Designing a minibinder for a bacterial nucleoside diphosphate kinase

This site on a bacterial nucleoside diphosphate kinase mixes aromatic and aliphatic side chains with charges of both signs, spread over helices, strands and loops. The chemical problem is to cover such a surface while compensating the polar groups that lose their water.

Target sequence: MEKTLVLVKPDAFKAHHTGDIVKRYEDEGLQLLAMRMMKMTKEVAAKHYEEHIGRPYYGELETFMTSGPIVAMVLAGEGAIAKVREINGKTDPAEAAEGTIRKLYAASKGENAVHASDSPESAAREIHIFFNETEIFD

Starting binder, 70 residues: QRRRRYSRAEVEAIRADYARMRRAKLRRRARAAGESDEAEIERMVEEEIREYDSDEEQLVDYILSQLLEQ

The predicted pose of the binder on its target:
């Protein structure tokens, strides 16, 4: 069954949307296989954003994603990667369709509530950054 | 990694560099999926960019807007 990584970002966590977001994914038929509240350390950020290291904006990216708690999760389902991206909506909440997570909960394009893996290759890499195999209940 | 202000031209150059990186990543993905025809690879890349926002691209755009001079 296809798996994807999802993060509730610091903005959505601070605004108390974590429960509603997790419920929305389960209501859509996705299986929750792992979940952890954590603070993204600089080390985890460097792994997640490895392609951005050395770029002029990297420090600000690191600062935002390490600014407060996140909730990391592994979701599974048929076509889960595409399905989660549809549920999340467009990354700019002003352009996100009604009823999507970003339309409901995101404050701006920079504070857009959630992250989700964009391909099977990305999902496999990202899941391994946040979870050990023993923490995934598949 | 230090906070700086950037001119509009510098911001556009950084955006262009990010766009090149994203396209290279998408080309690599298409090849890993078994496609070897360069014209089809480019069509797949353009379709992905047209159909899907990148979470990372929007966050990068936002950050750059905060770093822009005045």
């Amino acid at each position: 069954m296809e798996k994807t990584l999802v993060l509730v970002k610091p903005d959505a966590f601070k605004a108390h949307h974590t429960g509603d977001i997790v419920k929305r994914y389960e209501d859509e038929g996705l299986q929750l296989l792992a979940m952890r509240m954590m603070k993204m350390t600089k080390e985890v950020a460097a792994k997640h954003y490895e392609e951005h290291i050395g770029r002029p904006y990297y420090g600000e990216l690191e600062t935002f994603m390490t600014s407060g708690p996140i909730v990391a999760m592994v979701l599974a389902g048929e076509g889960a990667i595409a399905k989660v991206r549809e549920i999340n909506g467009k990354t700019d909440p002003a352009e996100a369709a009604e009823g999507t997570i970003r339309k409901l909960y995101a404050a701006s394009k920079g504070e857009n509530a959630v992250h989700a893996s964009d391909s099977p290759e990305s999902a496999a890499r990202e899941i391994h950054i946040f979870f050990n195999e023993t923490e995934i209940f598949d | 990694q230090r906070r700086r202000r950037y001119s509009r031209a510098e911001v556009e150059a950084i955006r262009a560099d990010y766009a090149r990186m994203r396209r290279a990543k998408l080309r690599r993905r298409a090849r890993a999926a078994g496609e070897s025809d360069e014209a089809e690879i480019e069509r797949m890349v353009e379709e992905e960019i047209r159909e899907y926002d990148s979470d990372e691209e929007q966050l990068v755009d936002y950050i750059l807007s905060q770093l822009l001079e005045q």

Both the structures and the binding outcomes described here are computed rather than measured. Each design alters the parent sequence, meaning the best so far, and only a predicted gain replaces that parent.

1. The first design changes Y to E at position 52 and Q to G at position 58, where the old residues rest on target R85 and T91, respectively. It is more likely to bind, by the model, and becomes the parent sequence. Both new residues only graze the target, while binder M21 gains contact with target H52 and binder E48 loses its salt bridge to target R85. These contacts do not clearly explain the gain.

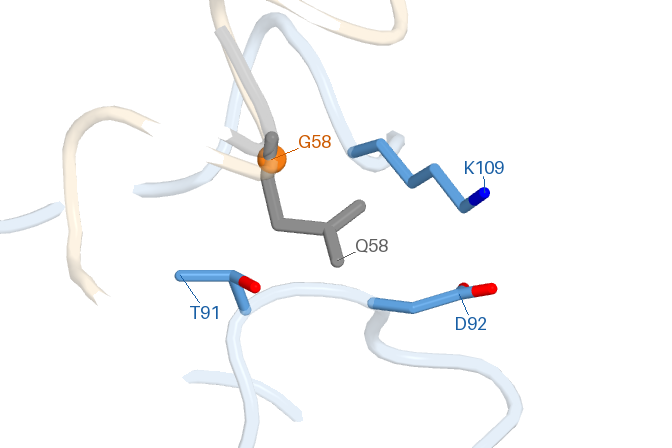
Q to G at position 58 near target T91, D92 and K109, with the old side chain gray, the new orange and target residues blue. These views use one predicted model apiece and draw its polar contacts as dashes; some don't hold up in repeat predictions, and the text doesn't count them.

2. E to D at position 56 shortens a helix 3 side chain that now lies against target Y49. The predicted outcome is about the same, so the parent stays. Binder D56 hydrogen-bonds to target H52, but binder M21 loses that histidine and binder D55 loses a hydrogen bond to target H115. These effects may cancel.

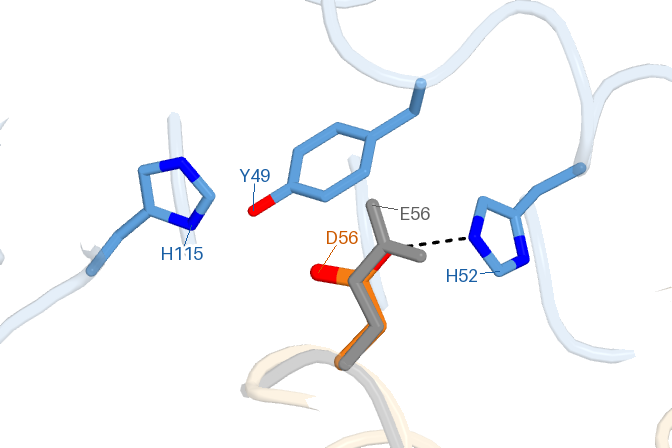
E to D at position 56, with target Y49, H52 and H115.

3. This design combines D to T at position 53, E to Y at position 56 and G to H at position 58. Beforehand, the aspartate hydrogen-bonds to target T91, the glutamate touches target Y49 and the glycine makes little contact. The result is a predicted loss. The threonine bonds to target R85, the tyrosine bonds to target H48 and E126, and the histidine meets target T91, D92 and N112. Binder L59 loses target G110, so the added bulk may unseat helix 3.

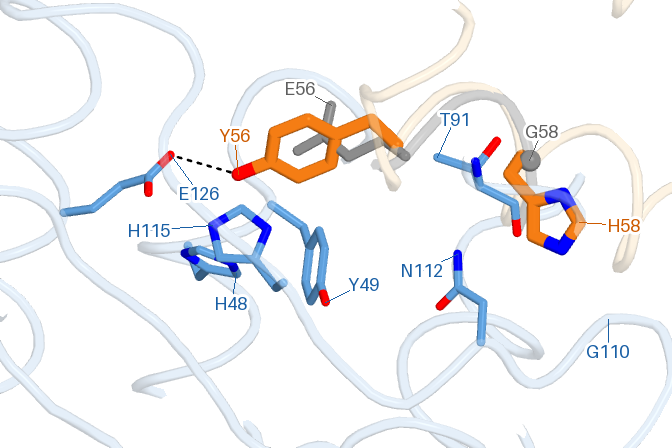
E to Y at position 56 and G to H at position 58, with target H48, Y49, T91 and E126.

4. The changes are M to Q at position 21, D to Q at position 55 and L to Y at position 67. The methionine lies on target E51, H52 and R55, the aspartate bonds to target R102, H115 and A116, and the leucine is peripheral. By the model, the design is less likely to bind. It cannot be placed reliably on the target, leaving the responsible change unclear.

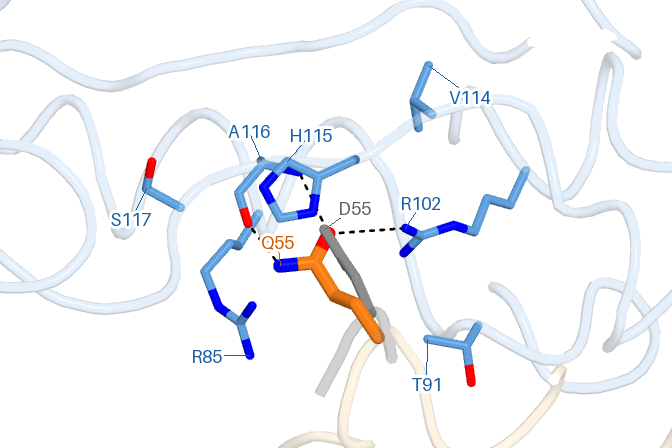
D to Q at position 55, with target R102, H115 and A116.

5. Y to Q at position 18 accompanies L to M at position 59. The tyrosine touches target H52, and the leucine sits against target L61, F64 and G110. Predicted binding holds level. The glutamine only brushes target Y57, while the methionine keeps the leucine's partners and adds target M65. A flexible, nonpolar replacement seems acceptable in this patch.

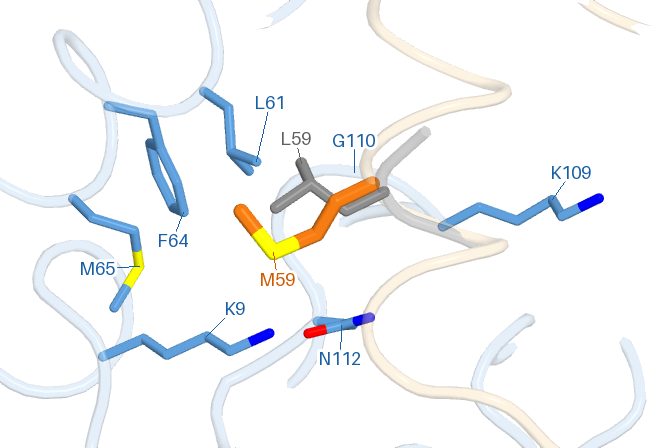
L to M at position 59, with target L61, F64, M65 and G110.

6. Next come I to L at position 14, E to V at position 52 and L to F at position 59. The isoleucine covers target P56 and Y57, the glutamate skims target R85, and the leucine occupies the patch at target L61 and F64. A large predicted loss follows, with no dependable binding arrangement. A rigid ring may crowd that patch, though the other changes could also contribute.

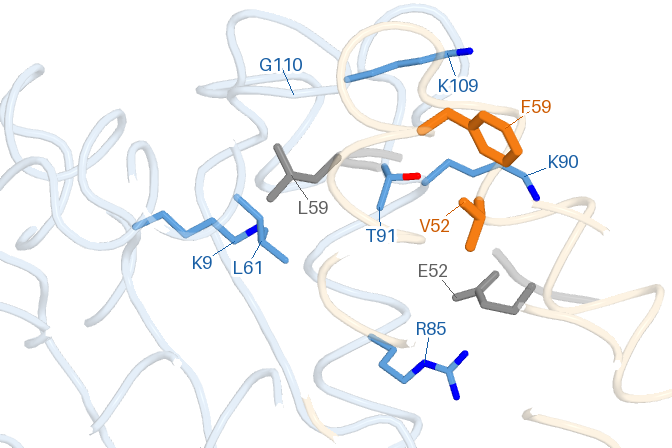
L to F at position 59 and E to V at position 52, laid onto the parent's pose near target L61, R85 and G110.

7. D to N at position 17 neutralizes the salt-bridge partner of target R55, and I to N at position 63 replaces a residue nestled among target Y57, E60 and L61. The model finds this design less likely to bind. Binder N17 makes a hydrogen bond to target R55, and binder N63 touches only target E60. Lost charge pairing and reduced nonpolar packing are both plausible causes.

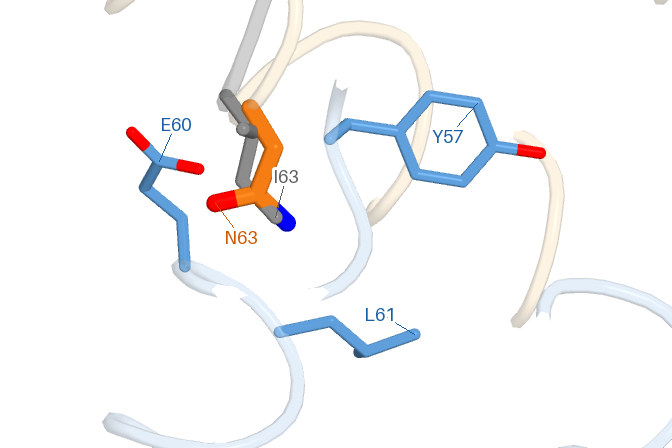
I to N at position 63, with target Y57, E60 and L61.

8. This design makes Y to V at position 6, V to H at position 60 and L to W at position 64. The original valine presses on target Y57, while the tyrosine and leucine lightly touch target P56 and Y57, respectively. The predicted loss is large, and the binder's placement becomes uncertain. The larger rings on helix 3 may fit poorly around target Y57.

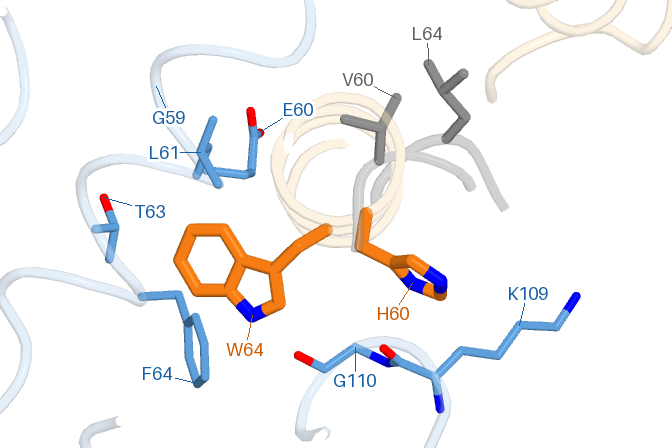
V to H at position 60 and L to W at position 64, with target E60, L61 and F64.

9. Here K to E at position 25 joins L to Y at position 59 and V to E at position 60. The lysine pairs with target E51, the leucine contacts target L61 and F64, and the valine meets target Y57. Binding is far less likely, by the model, and no trustworthy complex emerges. Charge repulsion and polar groups forced into nonpolar contacts could each be responsible.

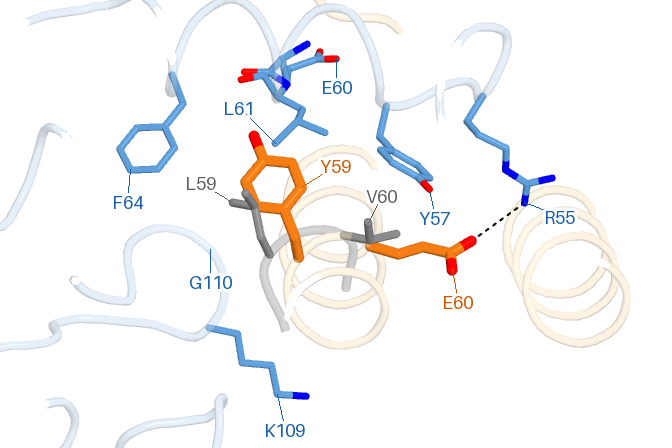
L to Y at position 59 and V to E at position 60, with target Y57, L61 and F64.

10. Y to V at position 18 removes a ring lying on target H52, and E to Q at position 52 neutralizes a residue just reaching target R85. There is no clear predicted gain or loss. The valine settles on target Y57, and the glutamine stays marginal. Position 18 apparently does not require an aromatic ring.

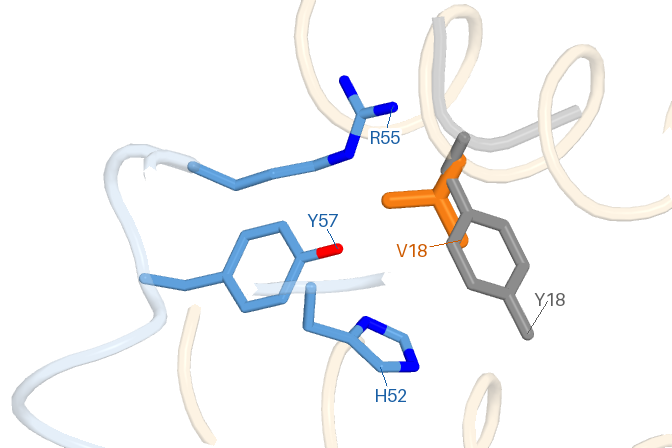
Y to V at position 18, with target H52, R55 and Y57.

11. The changes are E to V at position 56, against target Y49, and G to D at position 58, in faint contact with target T91, K109 and G110. They bring a predicted loss. The valine touches target H52, and the aspartate hydrogen-bonds to target T91 and D92. Binder D55 loses its bond to the backbone of target A116, suggesting that the new contacts disturb the adjoining loop.

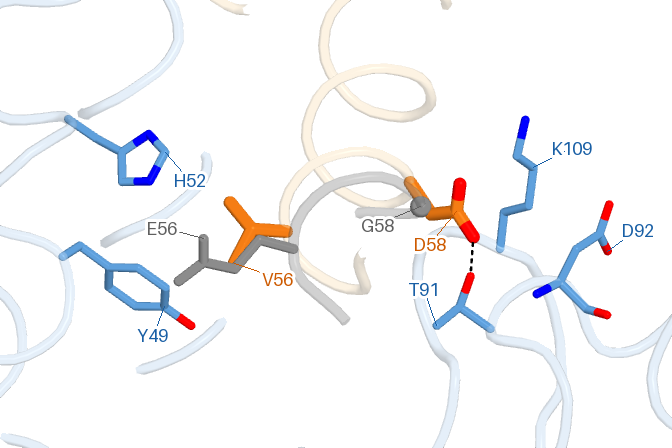
G to D at position 58 and E to V at position 56, with target Y49, H52, T91 and D92.

12. V to I at position 11 enlarges a helix 1 residue that has no consistent contact with the target. This is a predicted gain, and it enters the parent sequence. The isoleucine makes no lasting contact either, so the interface offers no explanation. Better packing within the binder is one possibility.

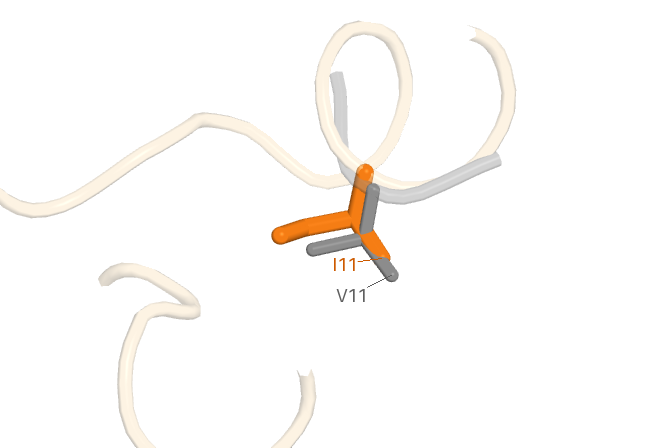
V to I at position 11, with no target residue near enough to draw.

13. This design carries K to H at position 25, E to G at position 56 and L to Y at position 64. The lysine forms salt bridges with target E51 and D118, while the glutamate and leucine touch target Y49 and Y57, respectively. It is much less likely to bind, by the model, which finds no convincing placement. Mostly neutral histidine may forfeit the salt bridges, and glycine may loosen helix 3.

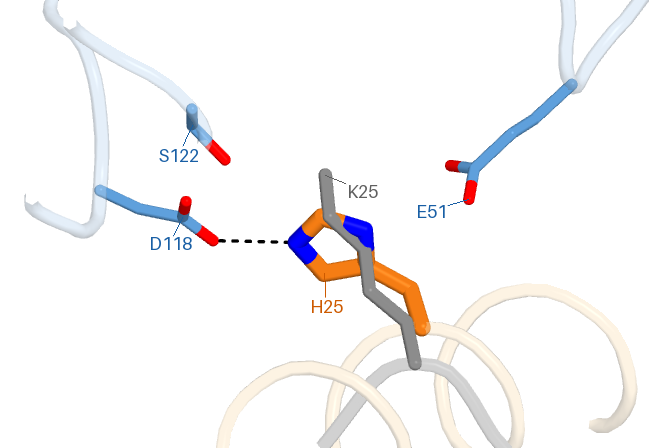
K to H at position 25, with target E51, D118 and S122.

14. K to R at position 25 comes with S to D at position 54 and Y to W at position 62. The lysine bridges target E51 and D118, while the serine and tyrosine scarcely reach target T91 and G110, respectively. A predicted gain carries all three into the parent sequence. The arginine keeps both bridges, the aspartate sits near the like charge of target D118, and the tryptophan has no stable partner. Binder D53 adds a hydrogen bond to the backbone of target T91, which may help, but no single change can be credited.

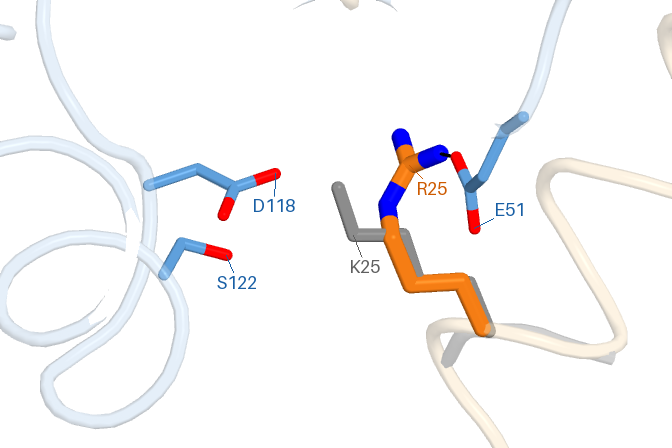
K to R at position 25, with target E51, D118 and S122.

15. The changes are R to H at position 3, Y to I at position 18 and A to H at position 32. The arginine pairs with target E60, the tyrosine spans target H52 and Y57, and the alanine grazes target E121. The outcome is a large predicted loss. Binder H3 disengages, binder I18 keeps only target Y57, and binder H32 leans on target E121. Binder M21 also loses contacts and binder R29 loses its bridge to target D118, suggesting a poorer fit along helix 1.

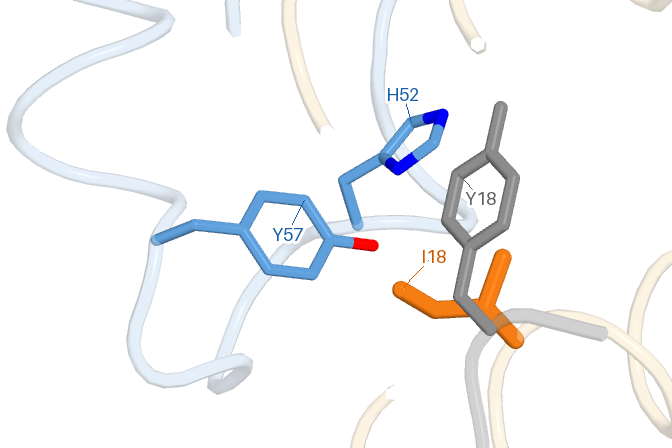
Y to I at position 18, with target H52 and Y57.

16. Around the start of helix 3, this design makes D to E at position 53, D to P at position 55 and E to D at position 56. Binder D53 bonds to target R85 and T91, binder D55 to target R85, R102, N112, H115 and A116, and binder E56 touches target Y49. The design is more likely to bind, by the model, and becomes the parent sequence. The new glutamate adds contact with target K90, the proline trades that polar network for contact with target D118, and the new aspartate hydrogen-bonds to target H52. Proline may stiffen the loop usefully, though its effect is not isolated; the position 56 change alone is neutral in design 2.

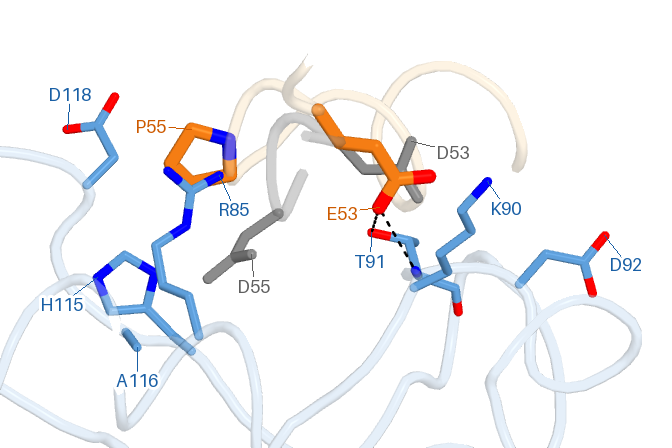
D to E at position 53 and D to P at position 55, with target R85, K90, T91 and D118.

17. Y to W at position 6 is combined with R to E at position 25 and R to W at position 28. The tyrosine rests on target P56, and both arginines pair with target E51. By the model, binding becomes far less likely. Binder W6 keeps its partner, binder W28 meets target E121, and binder E25 faces the negative charge of target E51. Exchanging attraction for repulsion is the likeliest reason.

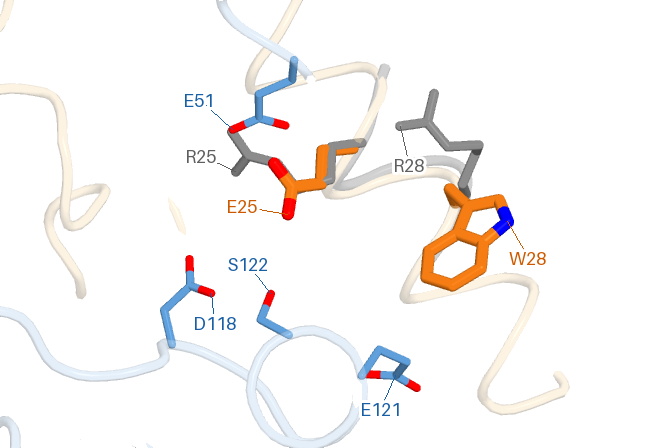
R to E at position 25 and R to W at position 28, with target E51, D118 and E121.

18. The changes are W to R at position 62, now lying on target G110 and E111, and I to W at position 63, among target Y57, E60 and L61. A predicted loss results. The arginine pairs with target E111, but the new tryptophan reaches target P56 in place of L61. The binder shifts, and its R29 loses hydrogen bonds to target S119 and S122, perhaps because position 63 is now too bulky.

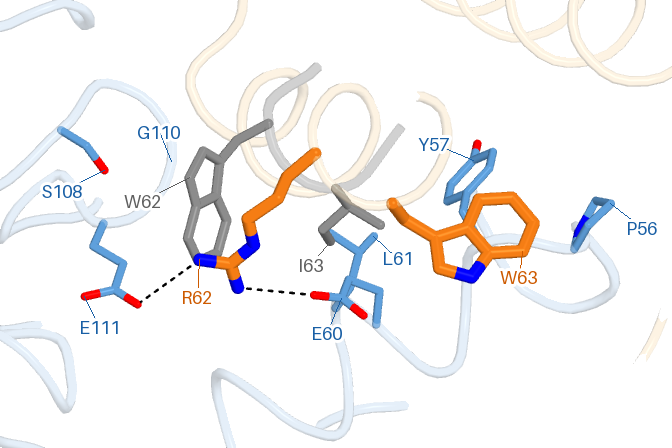
I to W at position 63 and W to R at position 62, with target P56, Y57, L61 and E111.

19. V to H at position 60 alters a helix 3 contact with target Y57. The design is less likely to bind, by the model. Histidine still touches that tyrosine, but binder L64 no longer does, and binder D56 loses its hydrogen bond to target H52. Despite new contacts elsewhere, the larger, more polar ring seems to disturb its neighbors.

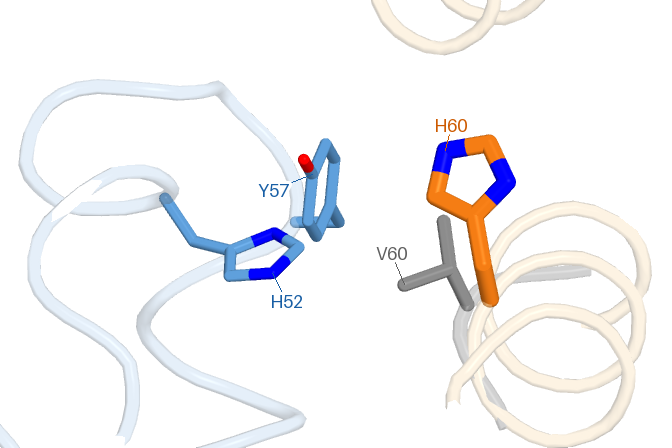
V to H at position 60, with target H52 and Y57.

The best overall is design 16, which retains the changes from designs 1, 12 and 14. It is far more likely to bind than the start, by the model, and its interface is predicted with confidence.

Final sequence: QRRRRYSRAEIEAIRADYARMRRARLRRRARAAGESDEAEIERMVEEEIREEEDPDEGLVDWILSQLLEQ

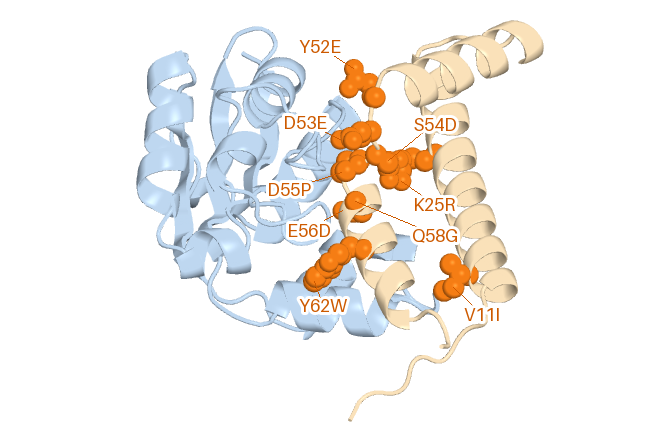
The whole final complex, with the target pale blue, the binder pale orange and side chains that differ from the start as orange spheres.

The predictions favor modestly sized nonpolar side chains on helix 3, where binder L59, V60 and I63 cover target Y57, L61 and F64, supported by binder I14 and L64. Methionine appears tolerated at position 59. Every design placing a ring or a strongly polar group at 59, 60 or 63 shows a predicted loss, although only histidine at 60 is tested alone.

Along helix 1, they favor complementary charges: binder D17 opposite target R55, and positive residues at binder positions 25, 28 and 29 facing target E51, D118 and E121. Both designs with glutamate at 25 show large predicted losses. Binder M21 supplies packing around target H52, while position 18 can do without its ring.

In the binder's loop and the start of helix 3, the favored combination is E52, E53, D54, P55, D56 and G58, which provides polar bonds to target R85, T91 and H52. These residues arrive in groups, so their individual worth is uncertain. The predictions argue against adding contacts for their own sake, especially where the additions disturb the nonpolar packing or the charge pairs.